Q: What surface of the target does the binder cover?

A: The target is a phage tail assembly chaperone from an uncultured Caudovirales phage, possibly just one domain of it. The binder, a nanobody, covers a helical patch rich in aromatic side chains, with charged and polar residues among them. All structures and outcomes here come from a structural model, so they are likely but untested predictions.

Q: The target sequence is: MNKAEIKNSIITNIIVVDPNNIPDWCADWPEATELCDIGGSYVDGVFIPKPQPTPEPPPLEQQQAARALAYKNEADPIFFKAQRGEATQQEWLDKIEEIKLRYPYPEVIA

The starting nanobody is: EVQLVESGGGLVEAGGSLRLSCVASGLTSDDYFMAWFRQVPGQEREFVSHIIWIDGSTYYADSVKGRFTISRDNAKNAMYLQMNELKPDDTAVYYCAAFLFRRSGGLLIPTKAFWGQGTQVTVSS

Predicted complex (target, then binder):
């Protein structure tokens, strides 16, 4: 069983203890759940996970240039192979979507 | 408007050679590629060869590799197919085609296709 050390509503440590022989010094510590991460919060008996920072994608112009290069080097050959019967149109479309996922655009603020 | 004018078809004995020509007019950008297709009655059109006008890259169907050579003359806006070691299985109507595209954000977007009238190639045994 896992026990969470709490200081100022913050999880500072997680230890493994024998559930049949819990030491006195951690007897008051709450049992850690799946939401329990070091640096997260423990408030009113509830574990609140640490907010995970999401990196902002690079600037729009950089992502547009990266996509353009990837389309030229990776998607265009598949398009021409499909015209020759050596690939399918779906394979070409799938490559385009993979490139878009690899180089996401930053969120546009109106 | 875009027009493709084909010539050079005919009757030839097996093992012989023919040279097909396709002269294009009305193509106003570098954003296209040209190709040869062939069709036997009752069958779908089969890719033969293409040349990508931007960089001059050439490609061939496996059935014609080593026997056919595609080339271009930019000054005449013409494409050629040199066909050597012809076989009866090469008998078909041969079509010149131009496939136009544009780029948007670097993505190739096909727009329109133009086809020639077709030229008959007949290879006798």
């Amino acid at each position: 069983m896992n026990k969470a050390e709490i200081k100022n509503s913050i999880i500072t440590n997680i230890i493994v203890v024998d559930p049949n022989n819990i030491p006195d010094w951690c007897a008051d510590w709450p049992e850690a759940t799946e939401l329990c991460d070091i640096g997260g919060s423990y408030v009113d008996g509830v574990f609140i996970p640490k907010p995970q920072p999401t990196p902002e994608p690079p600037p729009l112009e950089q992502q547009q240039a990266a996509r353009a290069l990837a389309y030229k080097n990776e998607a265009d050959p598949i398009f021409f192979k499909a015209q020759r019967g050596e690939a399918t149109q779906q394979e070409w479309l799938d490559k385009i979507e993979e490139i878009k996922l690899r180089y996401p655009y930053p969120e546009v603020i109106a | 408007e875009v027009q493709l004018v084909e010539s050079g078809g005919g009757l030839v004995e097996a093992g012989g050679s023919l040279r097909l020509s396709c002269v294009a007019s009305g193509l106003t950008s570098d954003d296209y590629f040209m190709a040869w297709f062939r069709q036997v009655p009752g069958q779908e059109r089969e890719f033969v060869s293409h040349i990508i006008w931007i960089d001059g890259s050439t490609y061939y169907a496996d059935s014609v590799k080593g026997r056919f050579t595609i080339s271009r003359d930019n000054a005449k806006n013409a494409m050629y197919l040199q066909m050597n070691e012809l076989k009866p299985d090469d008998t078909a109507v041969y079509y010149c085609a131009a496939f136009l595209f544009r780029r948007s954000g670097g993505l190739l977007i096909p727009t329109k296709a133009f086809w020639g009238q077709g030229t008959q190639v007949t290879v006798s045994s």

How do they meet?

A: Numbering runs sequentially along each chain, with no antibody scheme. The nanobody's CDR1, CDR2 and framework residue F47 cover the target's F79, F80, Q83 and R84, while CDR3 reaches the target's Y71, D76, F79, F80, W92 and I96. Each design adds substitutions to the best nanobody so far, called the reference, and is compared with it.

Q: What happens with F to M at position 33, together with F to V at position 99?

A: In CDR1, F33 packs against the target's F79, F80 and Q83, while F99 in CDR3 only grazes Q83. Predicted affinity is about the same, so the reference stays. M33 keeps F80 and Q83 but loses F79, and V99 still grazes Q83. The binder's F101 now meets F79 and F80, and its L108 meets D76, which may offset the loss.

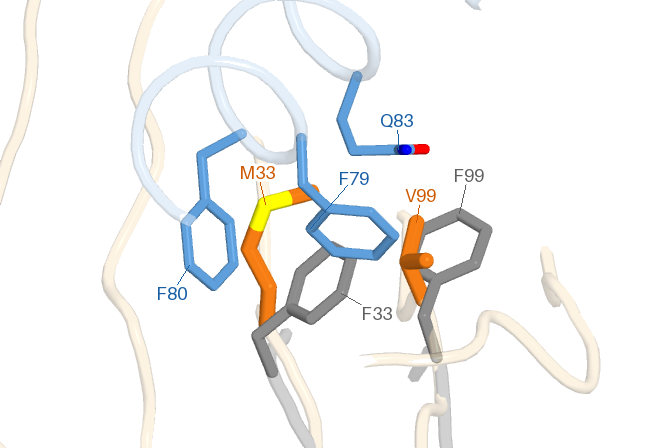
F to M at position 33 and F to V at position 99, with old side chains in gray, new ones in orange and target residues F79, F80 and Q83 in blue. Here and below, any dashes link polar atoms that lie close in one sampled model; the text goes by what most predictions agree on, which may be fewer bonds.

Q: And I to E at position 52?

A: This CDR2 isoleucine rests on the target's F80. The design has lower predicted affinity and is set aside. E52 still touches F80, and the binder's L108 gains the target's D76, but a carboxylate probably gives up favorable hydration to sit against a nonpolar ring.

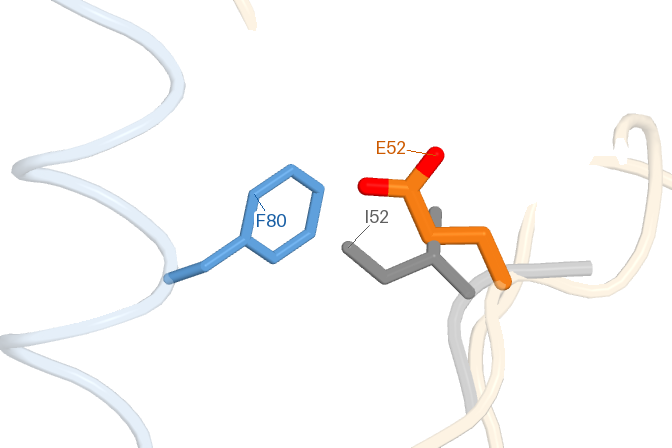
I to E at position 52, beside target F80.

Q: How about F to L at position 33 with Y to R at position 59?

A: F33 lies on the target's F79, F80 and Q83, and Y59 in CDR2 lies against its R84. Predicted affinity is far lower, with no reliable binding arrangement, and neither substitution is kept. R59 might repel R84, but the two effects cannot be separated.

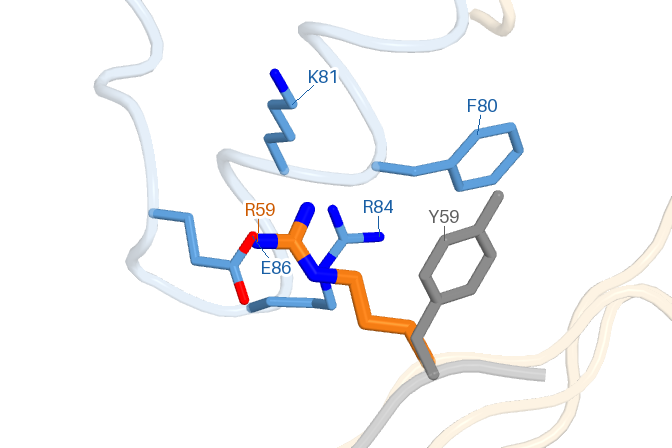
Y to R at position 59, laid onto the reference pose, with target F80, K81, R84 and E86.

Q: What does F to K at position 33 do?

A: It replaces the ring that touches the target's F79, F80 and Q83. The reference remains, because predicted affinity is much lower. The model cannot place this nanobody with confidence, plausibly because lysine brings a charge to a spot with no acidic partner.

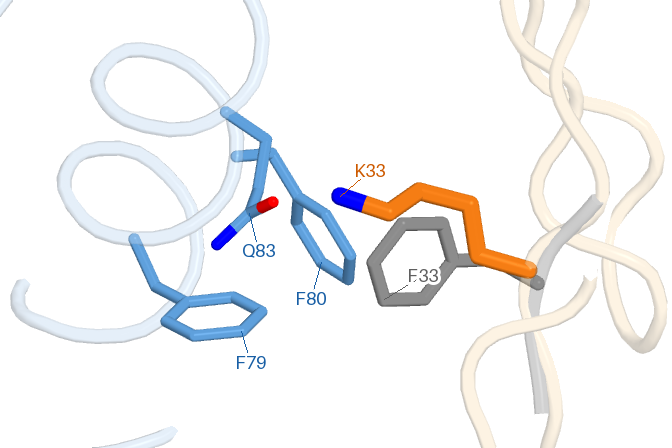
F to K at position 33, laid onto the reference pose, with target F79, F80 and Q83.

Q: What about L to N at position 107?

A: L107, in CDR3, sits against the target's Y71 and I96. With asparagine, predicted affinity is far lower and no dependable pose emerges, so leucine stays. A short polar amide is probably a poor cover for those hydrophobic side chains.

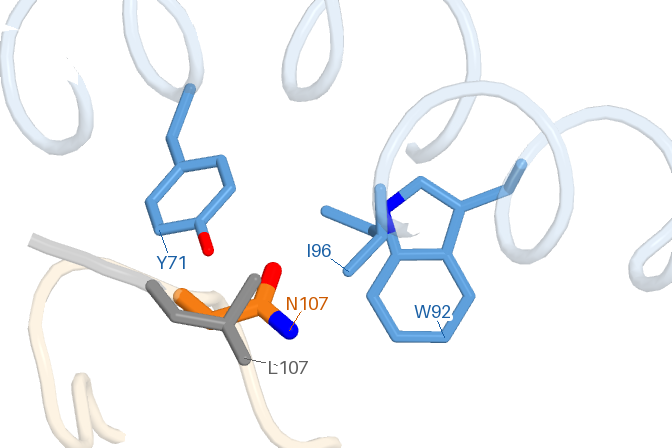
L to N at position 107, near target Y71, W92 and I96.

Q: And R to L at position 103?

A: This CDR3 arginine forms a salt bridge with the target's D76. The design is dropped for a much lower predicted affinity, and its placement is uncertain. Leucine cannot pair with a carboxylate, which suggests that the bridge helps anchor the loop.

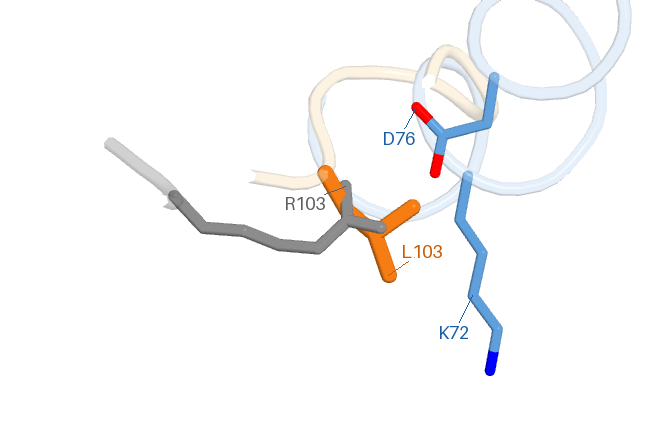
R to L at position 103, laid onto the reference pose, with target K72 and D76.

Q: How does F to I at position 33 fare?

A: The reference still has phenylalanine against the target's F79, F80 and Q83. Predicted affinity is higher, and this design becomes the reference. I33 packs on F80 alone, so the contacts do not explain the gain. A compact hydrophobic side chain may simply fit more easily beside the target's rings.

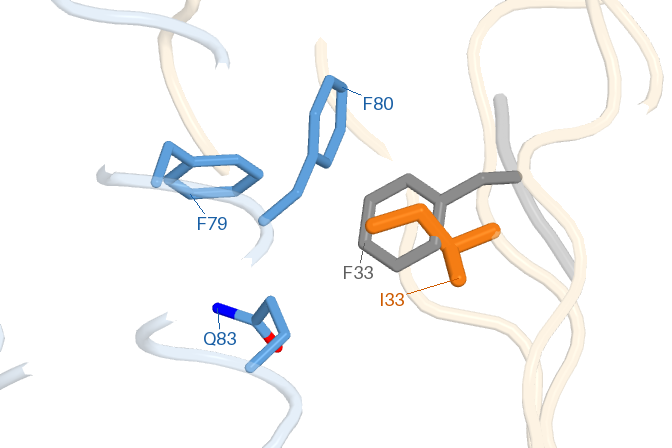
F to I at position 33, with target F79, F80 and Q83.

Q: What follows from G to I at position 105?

A: G105, in CDR3, only brushes the target's A68 and Y71. Isoleucine gives higher predicted affinity and is carried forward. It packs against the target's Q64, probably extending the interface where glycine has no side chain to offer.

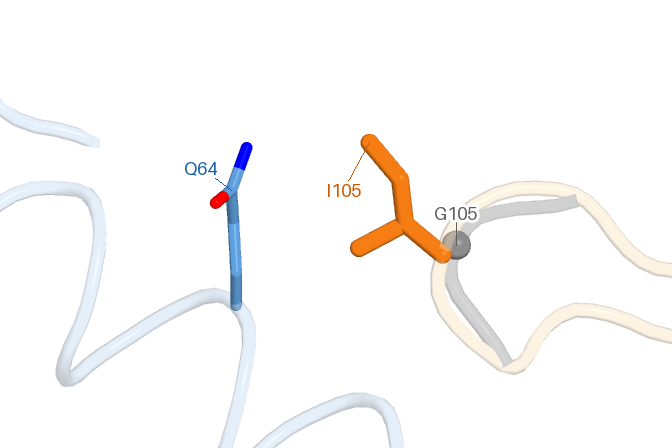
G to I at position 105, beside target Q64.

Q: What about F to I at position 99 with F to W at position 101?

A: Both are in CDR3, where F99 grazes the target's Q83 and F101 makes no consistent contact. The pair has higher predicted affinity, and both join the reference. I99 packs on Q83 and W101 on the target's F80. Elsewhere, the binder's I33 gains Q83, its H50 hydrogen bonds to R84, and its L108 reaches D76. The interface seems to close more snugly, though neither substitution can take the credit alone.

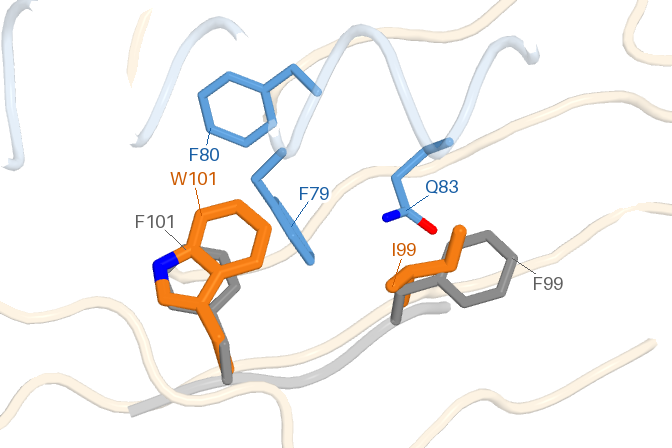
F to I at position 99 and F to W at position 101, with target F79, F80 and Q83.

Q: And I to R at position 33?

A: I33 now touches the target's F80 and Q83. Predicted affinity is far lower with arginine, so isoleucine stays. As with lysine, no convincing pose appears, suggesting that a long, positively charged side chain does not suit this site.

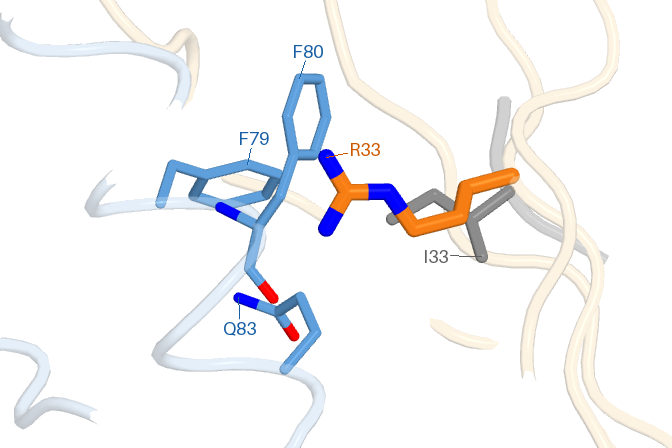
I to R at position 33, laid onto the reference pose, with target F79, F80 and Q83.

Q: What does P to Y at position 110 do?

A: This CDR3 proline nestles against the target's F79 and W92. The result is a much lower predicted affinity, and the reference is unchanged. Y110 keeps F79 but loses W92. Proline's small ring may fit both partners while holding the loop in shape.

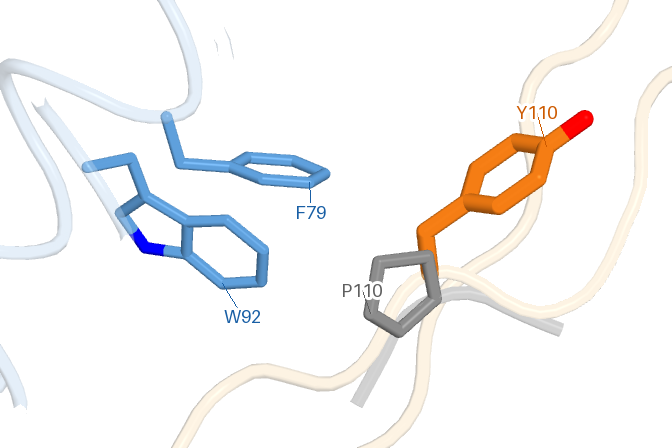
P to Y at position 110, with target F79 and W92.

Q: How about I to V at position 109?

A: I109, also in CDR3, has no lasting contact with the target. Predicted affinity is essentially unchanged, and isoleucine is retained. Valine makes no steady contact either, so removing one carbon probably leaves the interface undisturbed.

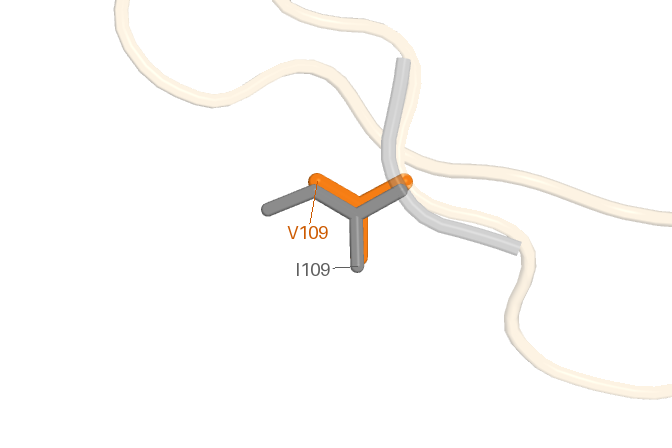
I to V at position 109, with no target residue close enough to draw.

Q: What happens with H to Y at position 50 plus I to Y at position 105?

A: H50, in CDR2, packs against and hydrogen bonds to the target's R84, while I105 rests on its Q64. Together they give far lower predicted affinity, and both are discarded. Y50 keeps both kinds of contact with R84, packs on Q83 and hydrogen bonds to the backbone of F80. However, the pose shifts, Y105 only skims the target's A68 and Y71, and the binder's L108 loses D76. Either larger ring, or both, may push the nanobody out of position.

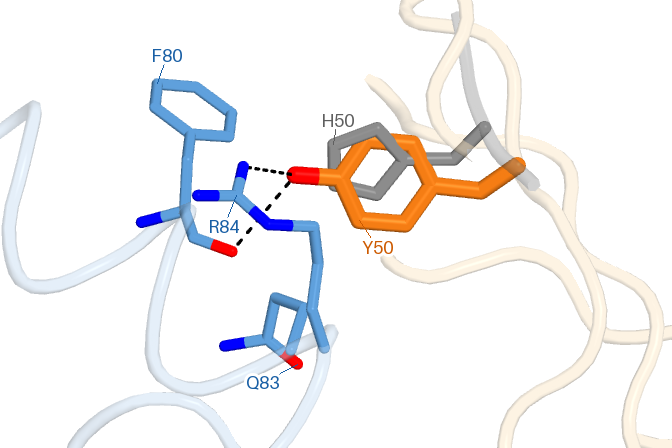
H to Y at position 50, with target F80, Q83 and R84.

Q: And L to I at position 108?

A: L108, in CDR3, lies against the target's D76, F79 and F80. There is no clear difference in predicted affinity, so leucine remains. I108 keeps those partners and adds the target's W92. Either isomer appears to fill the space adequately, and an extra contact need not bring a gain.

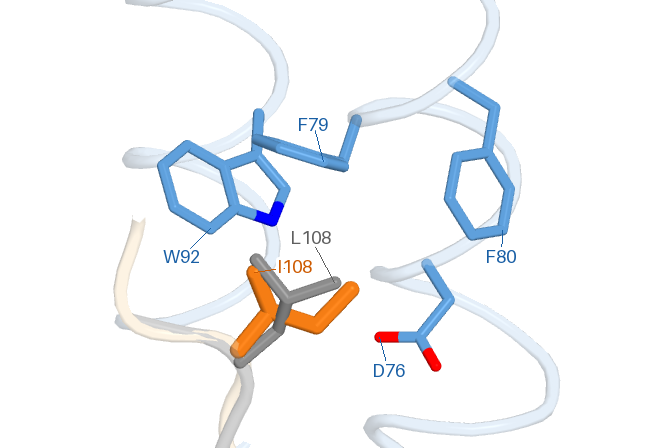
L to I at position 108, with target D76, F79, F80 and W92.

Q: What about L to F at position 107?

A: Leucine here contacts the target's Y71 and I96. Predicted affinity is much lower, and the substitution is not kept. F107 holds both partners and adds the target's W92, but the binder's P110 loses W92 and its I105 loses Q64. The ring may displace the surrounding loop. Taken with the asparagine result, this suggests that both size and hydrophobicity matter.

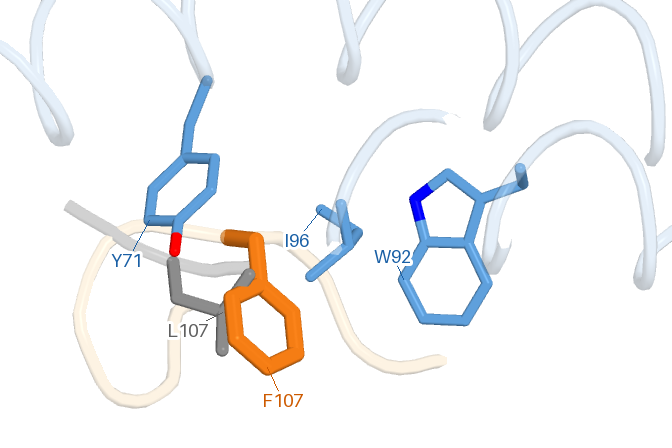
L to F at position 107, with target Y71, W92 and I96.

Q: How does I to M at position 33 compare?

A: I33 packs on the target's F80 and Q83. The two designs are about level in predicted affinity, so the reference stands. M33 touches the same residues, suggesting that a flexible hydrophobic chain serves as well as a branched one here.

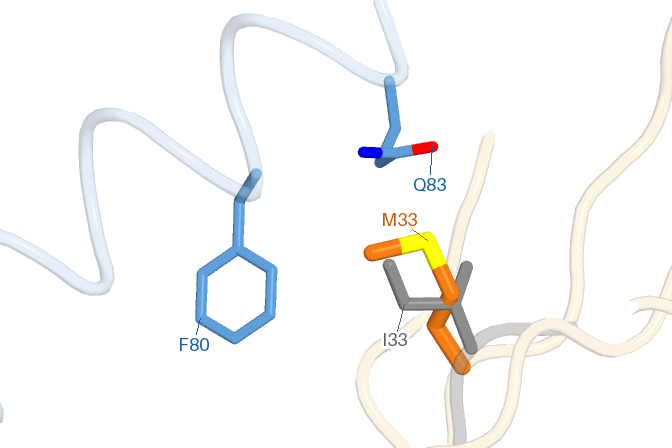
I to M at position 33, with target F80 and Q83.

Q: And P to A at position 110?

A: P110 rests on the target's F79 and W92. With alanine, predicted affinity is far lower, so proline stays. A110 keeps only F79, and the binder's I105 loses the target's Q64. Since larger and smaller replacements both lose W92, proline's particular shape and backbone restraint probably matter.

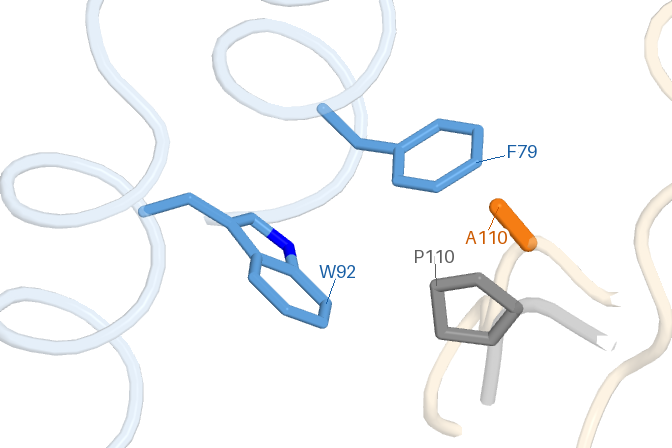
P to A at position 110, with target F79 and W92.

Q: Which design is best overall?

A: It combines F to I at position 33, F to I at position 99, F to W at position 101 and G to I at position 105. Its predicted affinity is far higher than the starting nanobody's, and its interface is modelled with confidence.

Its sequence is: EVQLVESGGGLVEAGGSLRLSCVASGLTSDDYIMAWFRQVPGQEREFVSHIIWIDGSTYYADSVKGRFTISRDNAKNAMYLQMNELKPDDTAVYYCAAILWRRSIGLLIPTKAFWGQGTQVTVSS

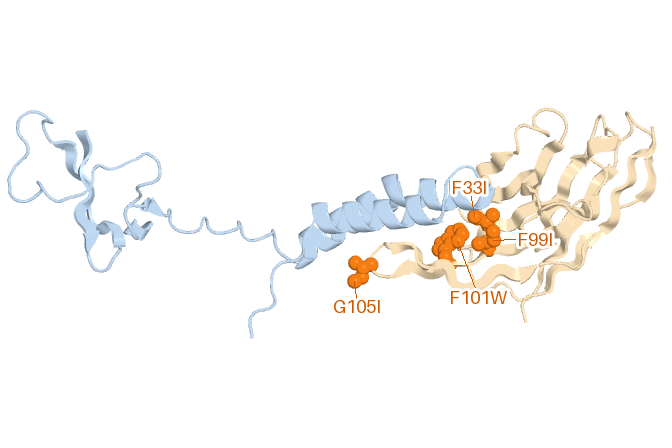
The whole final complex, with the target in pale blue, the binder in pale orange and side chains that differ from the start as orange spheres.

Q: What does this target want from a binder?

A: The predictions favor well-fitted hydrophobic packing, supported by a salt bridge and a hydrogen bond. Around the target's F79, F80 and Q83, they favor isoleucine or methionine at binder position 33, isoleucine at 52, leucine or isoleucine at 108, and I99 with W101, a pair assessed only together.

In CDR3, they also favor R103 opposite the target's D76, I105 on Q64, L107 on Y71 and I96, and P110 on F79 and W92. The binder's F47, H50 and Y59 surround the target's R84, although none is varied alone.

The predictions argue against positive charge at binder position 33, negative charge at 52, and removing the arginine at 103 or the proline at 110. At 107, they disfavor both a polar amide and a bulky ring, even one that adds a contact.